# Refining a nanobody against a LytTR-type protein

The target is an HTH LytTR-type domain-containing protein from Intestinibaculum porci, possibly just one domain of it.

Target sequence: MMKIIDMNQMKEIKLEKHEIIYTESYLNTLHIYTAKAHYTIKGHLPAFCEQASLVRVHESYAINLRYLYDFDNHDVFLLNYDVRLPIGITYRTTFQDAYKHYFEE

Starting nanobody (VHH): QVQLVESGGGLVQPGGSLRLSCAASGFTVKNAHLYWVRQAPGKGPEWLSHMFPKSDITKYTDSVKGRFTISRDNAKNTLYLQMNSLKPDDTAVYYCVAIIPGRGRKEYWGQGTQVTVSS

A model of the two together, with the target as the first chain:
């Protein structure tokens, strides 16, 4: 259970980590995408990723591996291929390591 | 090669219960998106339930919510559907379906198991 203050509603929202699909960083704000709603908070992506157990795939994007459907050398695909996010060149190894750890067989 | 084999279907009275099993091979069920889908005579497929990788997070369509429960036994590499309070409208062929991250854009389907709810 996480508590965030959504800038659009100006109130505290209770958010489960498993509800977060991905997060986009823009300036000093984070856009948190869930199946139910889109939330906007103040924050920094690396710190939020640690708090929310998300994986950085790009300087501006982090994903919840629970929602990963596929990937190639350039993109990750979430939500049954409805969301495509780029993998930053400097994040390829980081993503591959996180993928193996999470989906190790 | 990926294989899914459903079992546990049969004839049951209205109000009865049934548990379906889906034995998986060629991948680890814990690491996949897993679904139960049914197809009734003369109807298109209805996606009933979804279990997410690495977790007990589940979703259900309204028609089965509260009556059906998807579950997973990672040690047996098997997916289950517990069906309670069965109705004649639940009569269908039931399929388990997997989407395995990293294996391309593919849906893996079992052969299906028949469930018939009749007095």

Residues are numbered sequentially along each chain, not by an antibody scheme. Every structure and every effect on binding here comes from computation rather than experiment.

The starting design sits on a largely aromatic patch. In CDR1, Asn31 meets target Phe103, while His33 and Tyr35 flank target Tyr69. CDR2 covers target Arg66, Tyr67, Tyr102 and Phe103. In CDR3, Pro101 nestles against target Leu68, Tyr69 and Phe103, and the following backbone hydrogen-bonds to target Asp70 and Tyr81.

Each step mutates the baseline, the best design so far.

## Step 1: N31R, S55M, I100D, P101L

With N31R, S55M, I100D and P101L, predicted affinity falls sharply. No reliable pose emerges, so only the old contacts can guide us. Binder Asn31 and Ser55 hydrogen-bonded to the target's Phe103 backbone and Arg66, respectively, while Ile100 only grazed target Tyr69. Methionine cannot replace a hydroxyl, and leucine lacks the rigidity of the central Pro101; either might matter.

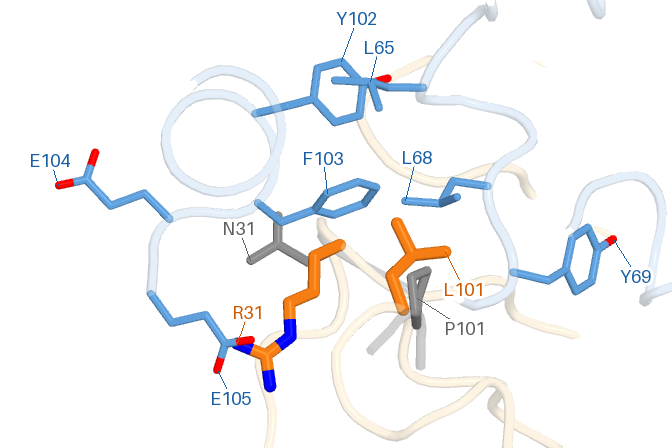
P101L and N31R overlaid on the earlier pose near target Leu68, Tyr69 and Phe103, with old side chains gray, new ones orange and target residues blue. Here and below, any dashes link polar atoms that lie close in one sampled model; only those that persist from model to model count as bonds in the text.

## Step 2: G102D, G104Y

G102D and G104Y give what is expected to be a much weaker binder. These CDR3 glycines made backbone hydrogen bonds to target Asp70 and Tyr81, and the variant has no dependable placement. Side chains may crowd this close approach, and the new aspartate could repel target Asp70.

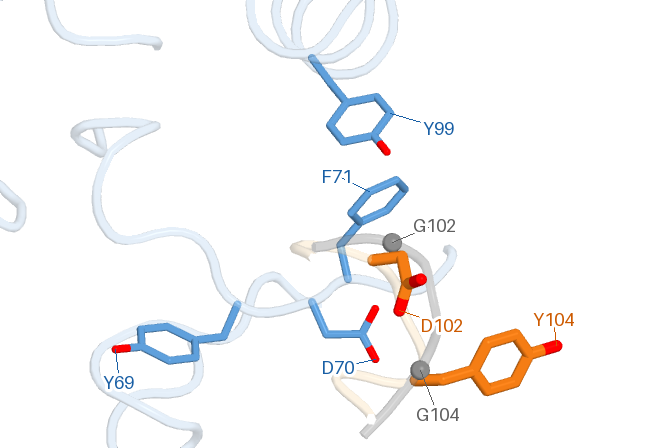
G102D and G104Y overlaid on the earlier pose near target Tyr69, Asp70 and Phe71.

## Step 3: N31S, K54R, S55F, R105K

Predicted affinity drops steeply with N31S, K54R, S55F and R105K. Binder Lys54 and Arg105 lay against target Tyr102 and Tyr81, and their replacements keep the charge. Serine shortens the reach of position 31, however, and phenylalanine removes the hydroxyl that bonded to target Arg66. With the pose uncertain, the cause stays open.

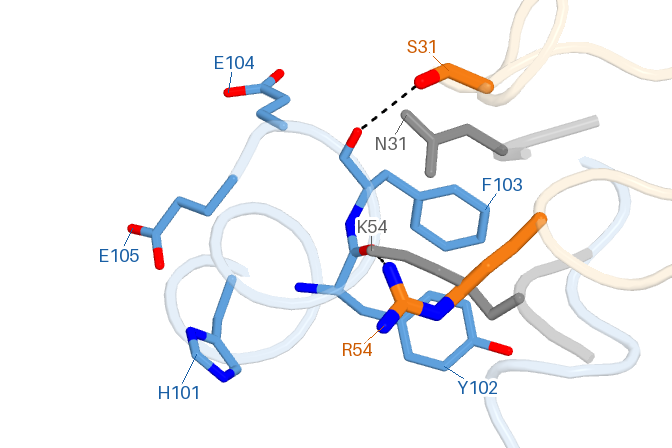
K54R and N31S beside target Tyr102 and Phe103.

## Step 4: Y35R, P53R

The Y35R and P53R variant is expected to bind far more weakly. Binder Tyr35 hydrogen-bonded to target Tyr69, and Pro53 rested on target Phe103. The model cannot place the variant convincingly, perhaps because long, charged side chains fit poorly in these snug aromatic surroundings.

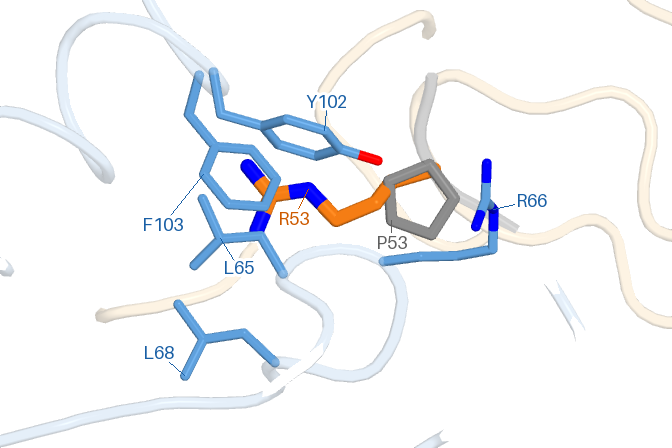
P53R overlaid on the earlier pose near target Arg66, Tyr102 and Phe103.

## Step 5: P53G, R105E

Combining P53G with R105E greatly lowers predicted affinity. Glycine removes the ring that touched target Phe103 and may loosen CDR2. Glutamate reverses the charge of a residue that lay on target Tyr81, near the acidic Asp70. No trustworthy pose is available to test either explanation.

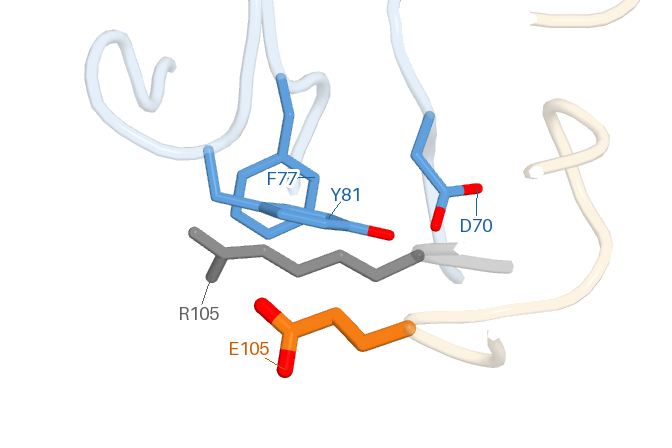
R105E with target Asp70, Phe77 and Tyr81.

## Step 6: N31L, P53S, I100F, G102D

N31L, P53S, I100F and G102D together yield a far weaker predicted binder, with no settled position on the target. Both Asn31 and Pro53, which contacted target Phe103, are replaced, and the peripheral Ile100 grows bulkier. G102D again puts an acid beside target Asp70, a plausible but unisolated liability.

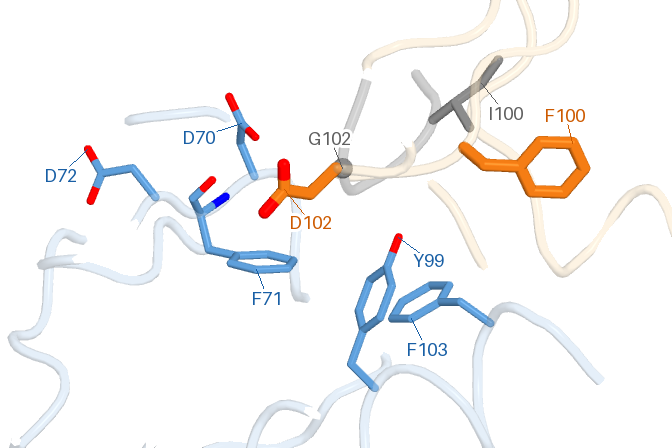
G102D and I100F near target Asp70, Phe71 and Tyr99.

## Step 7: T28S, N31D, L34G, I57V

Predicted affinity falls with T28S, N31D, L34G and I57V, plainly though less steeply. Binder Thr28 and Leu34 had no stable target contacts, but removing a leucine that usually faces inward could unsettle the fold. Aspartate cannot donate Asn31's hydrogen bond to the target backbone, and valine offers less surface to target His18 and Arg66. The pose is again unresolved.

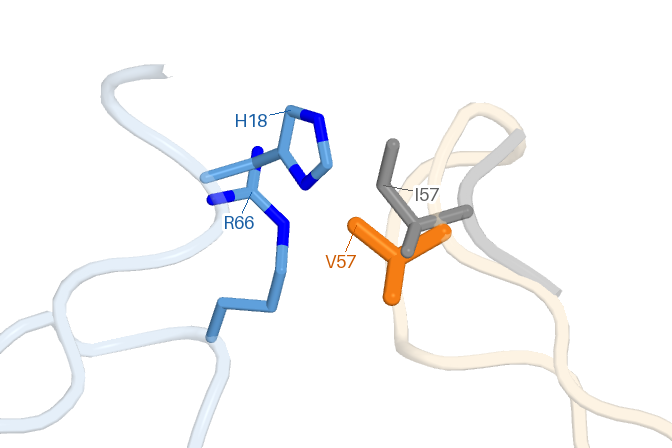
I57V overlaid on the earlier pose beside target His18 and Arg66.

## Step 8: H33W, K54V

H33W with K54V is expected to weaken binding greatly. Binder His33 both hydrogen-bonded to the backbone of target Leu68 and lay against Tyr69, a fit that tryptophan may be too large to copy. The short, branched valine may not reach target Tyr102 as lysine did. Modelling offers no credible arrangement to check.

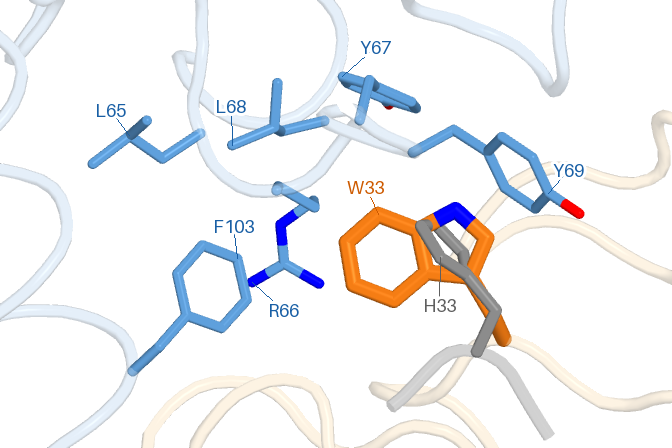
H33W near target Tyr67, Leu68 and Tyr69.

## Step 9: F27P, Y35G

A large fall in predicted affinity follows F27P and Y35G. Binder Phe27 made no lasting target contact, but proline could distort CDR1. Glycine at 35 removes the whole side chain facing target Tyr69 and may leave a cavity. Where this variant sits is unclear.

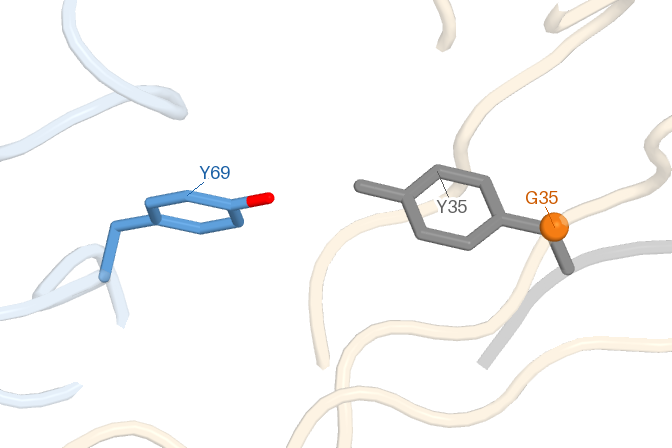
Y35G opposite target Tyr69.

## Step 10: P101G, G104E

P101G and G104E make for a much weaker predicted binder. Glycine gives up the proline ring held among target Leu68, Tyr69 and Phe103, while glutamate adds bulk and charge where the backbone met target Tyr81. No firm pose results, possibly because CDR3 loses its shape.

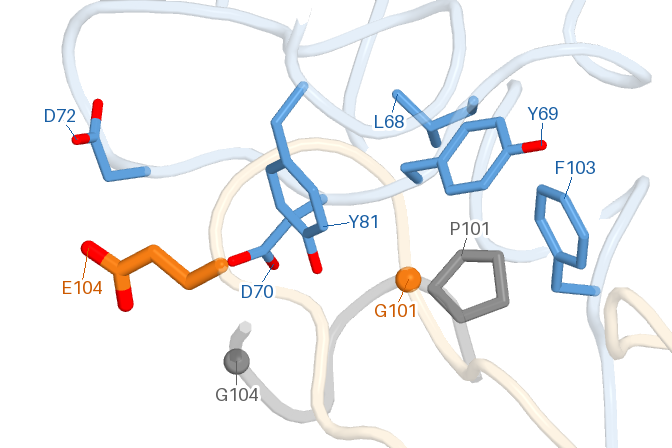
P101G and G104E overlaid on the earlier pose near target Tyr69, Asp70, Tyr81 and Phe103.

## Step 11: H33F, R105M

With H33F and R105M, predicted affinity again falls a long way, and the docking is unreliable. Phenylalanine keeps a ring at binder position 33 but cannot hydrogen-bond to the backbone of target Leu68. Methionine removes the charged group beside target Tyr81. Together with step 8, this suggests that an aromatic ring alone is not enough at 33.

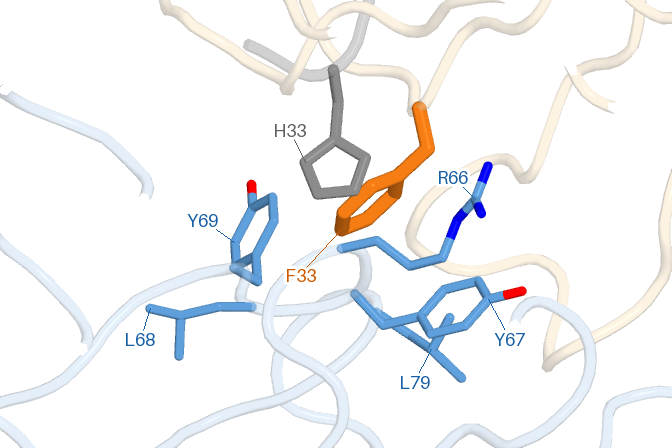
H33F near target Leu68, Tyr69 and Leu79.

## Step 12: Y35I, P53G, I99S, R103T

Y35I, P53G, I99S and R103T are expected to produce a far weaker binder. Binder Tyr35 and Ile99 both touched target Tyr69, Pro53 touched target Phe103, and Arg103 only brushed target Asp70. Shrinking them all probably strips away too much packing, though no clear pose confirms it.

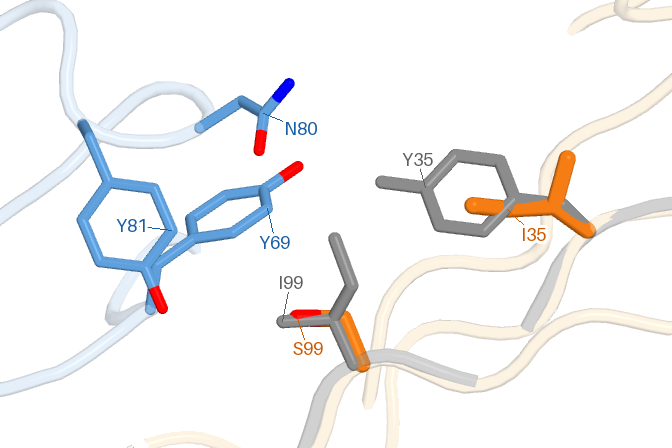
I99S and Y35I overlaid on the earlier pose near target Tyr69 and Tyr81.

## Step 13: F27N, T28R, Y35H, R105Y

With F27N, T28R, Y35H and R105Y, predicted affinity rises. Binder Arg28 hydrogen-bonds to target Tyr99, which threonine did not reach. Binder Tyr105 trades arginine's contact with target Tyr81 for packing against Tyr69 and Asp70, plus a backbone hydrogen bond to Asp70. A broad ring may suit this surface better than a flexible chain. The unchanged binder Arg103 now also engages target Phe71 and Asn73.

Binder His35 loses tyrosine's hydrogen bond to target Tyr69, and position 27 still makes no stable contact. No single mutation can take the credit, and all four enter the new baseline.

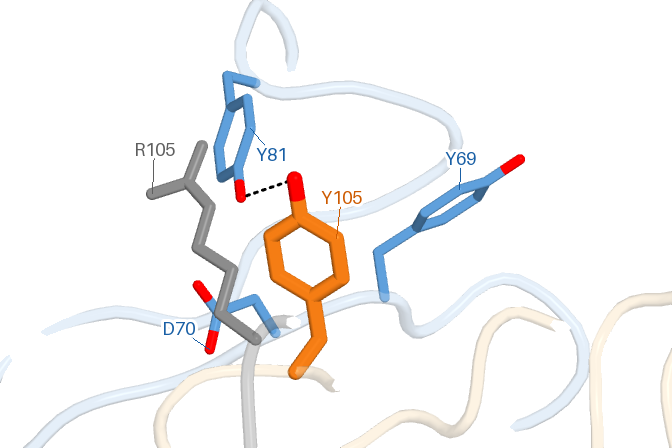
R105Y near target Tyr69, Asp70 and Tyr81, with the old binder overlaid on the new pose.

## Step 14: P53L, I57F

Adding P53L and I57F sends predicted affinity sharply down. Binder Leu53 keeps proline's contact with target Phe103, adds Tyr102 and makes a backbone hydrogen bond to Arg66. Binder Phe57 moves from target His18 to Ala35 and Tyr67, while binder His35 and Phe52 gain contact with target Tyr69.

Elsewhere, binder Arg28 and Lys54 lose their hydrogen bonds to target Tyr99 and Tyr102, and Phe52 leaves target Arg66. The larger side chains may strain CDR2, but the contacts alone do not explain so large a fall. The baseline stays.

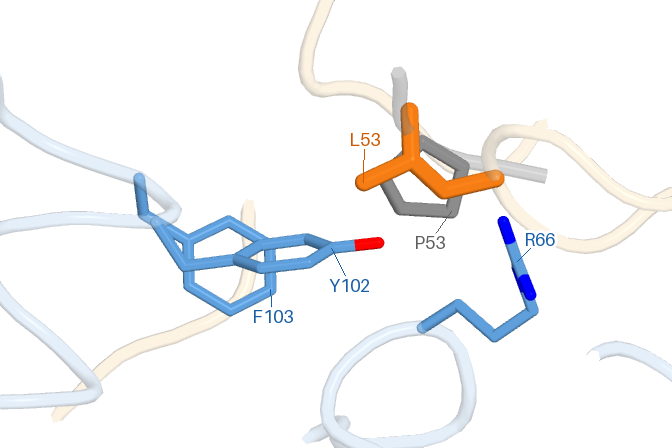
P53L with target Arg66, Tyr102 and Phe103.

## Step 15: N31V, F52E, P101Y, Y105K

The N31V, F52E, P101Y and Y105K variant is expected to be a weaker binder. The pose shifts. Binder Val31 touches target Tyr102 and Phe103 but lacks asparagine's hydrogen bond, and Glu52 swaps packing on target Arg66 and Tyr67 for a salt bridge to Arg66. Binder Tyr101 and Lys105 retain only their contacts with target Tyr69.

Binder Gly102 and Gly104 gain backbone hydrogen bonds to target Leu68 and Tyr69, but His33 and Arg103 lose their bonds, and Pro53 leaves target Phe103. The new polar contacts apparently cannot repay the lost fit, so the baseline stands.

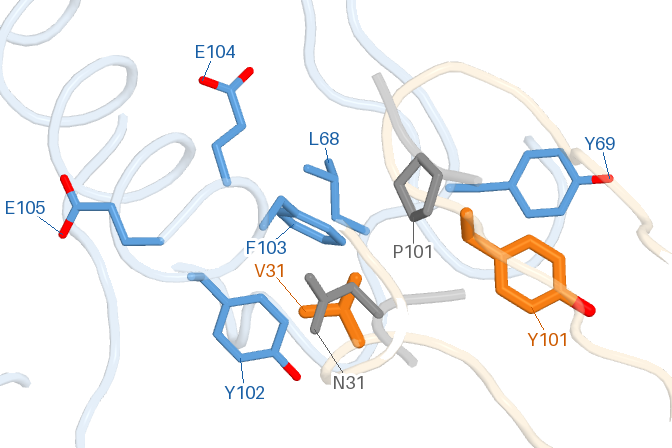
P101Y and N31V near target Leu68, Tyr69, Tyr102 and Phe103.

## Step 16: K54L, R103E

K54L and R103E give what is expected to be a much stronger binder. Binder Leu54 gives up lysine's hydrogen bond to the backbone of target Tyr102 but packs against both Tyr102 and Phe103. Its nonpolar side chain, longer than the valine of step 8, plausibly suits these rings. Binder Glu103 drops arginine's contacts with target Phe71 and Asn73 and hydrogen-bonds to Asp70 through its backbone, so the contacts show no direct role for its charge.

The pose shifts, bringing binder His35 and His50 against target Tyr69, with His35 also hydrogen-bonding to it. Binder Asn31 loses its hydrogen bond, Phe52 leaves target Arg66, and Ile57 leaves target His18. The gain may reflect this reseating as much as either side chain. Both mutations are kept.

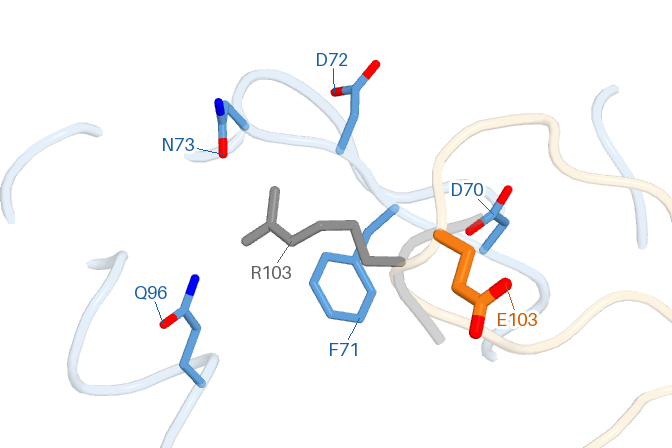
R103E near target Asp70, Phe71 and Asn73.

## The resulting design

The best design is that of step 16, carrying F27N, T28R, Y35H, K54L, R103E and R105Y. Its predicted affinity is far above the starting design's, and its interface is modelled with confidence.

Final sequence: QVQLVESGGGLVQPGGSLRLSCAASGNRVKNAHLHWVRQAPGKGPEWLSHMFPLSDITKYTDSVKGRFTISRDNAKNTLYLQMNSLKPDDTAVYYCVAIIPGEGYKEYWGQGTQVTVSS

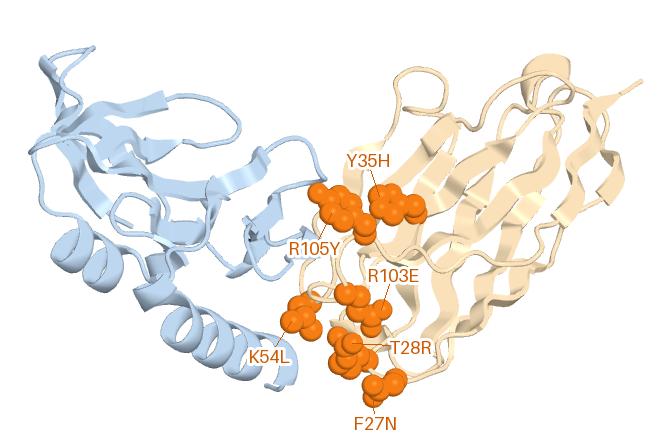
The final complex, with the target pale blue, the binder pale orange and side chains that differ from the start as orange spheres.

## What this target wants

The predictions favor surrounding target Tyr69 with compact rings and nonpolar surface: binder His33, His35, His50, Ile99 and Pro101, with His33 also bonding to the backbone of target Leu68. Target Phe103 takes packing from binder Asn31, Pro53, Leu54 and Pro101, with Leu54 also covering target Tyr102. Hydrophobic binder Phe52 and Ile57 cover target Tyr67.

Target Asp70 is served by backbone hydrogen bonds from binder residues 102 to 105. The favored loop keeps glycine at 102 and 104 and has tyrosine at 105, which finally rests on target Phe77 and Tyr81.

The predictions disfavor replacing binder Pro53 or Pro101, enlarging His33, adding side chains to those glycines, or trading aromatic packing for a salt bridge. Because mutations always came in groups, these are patterns across variants rather than isolated effects.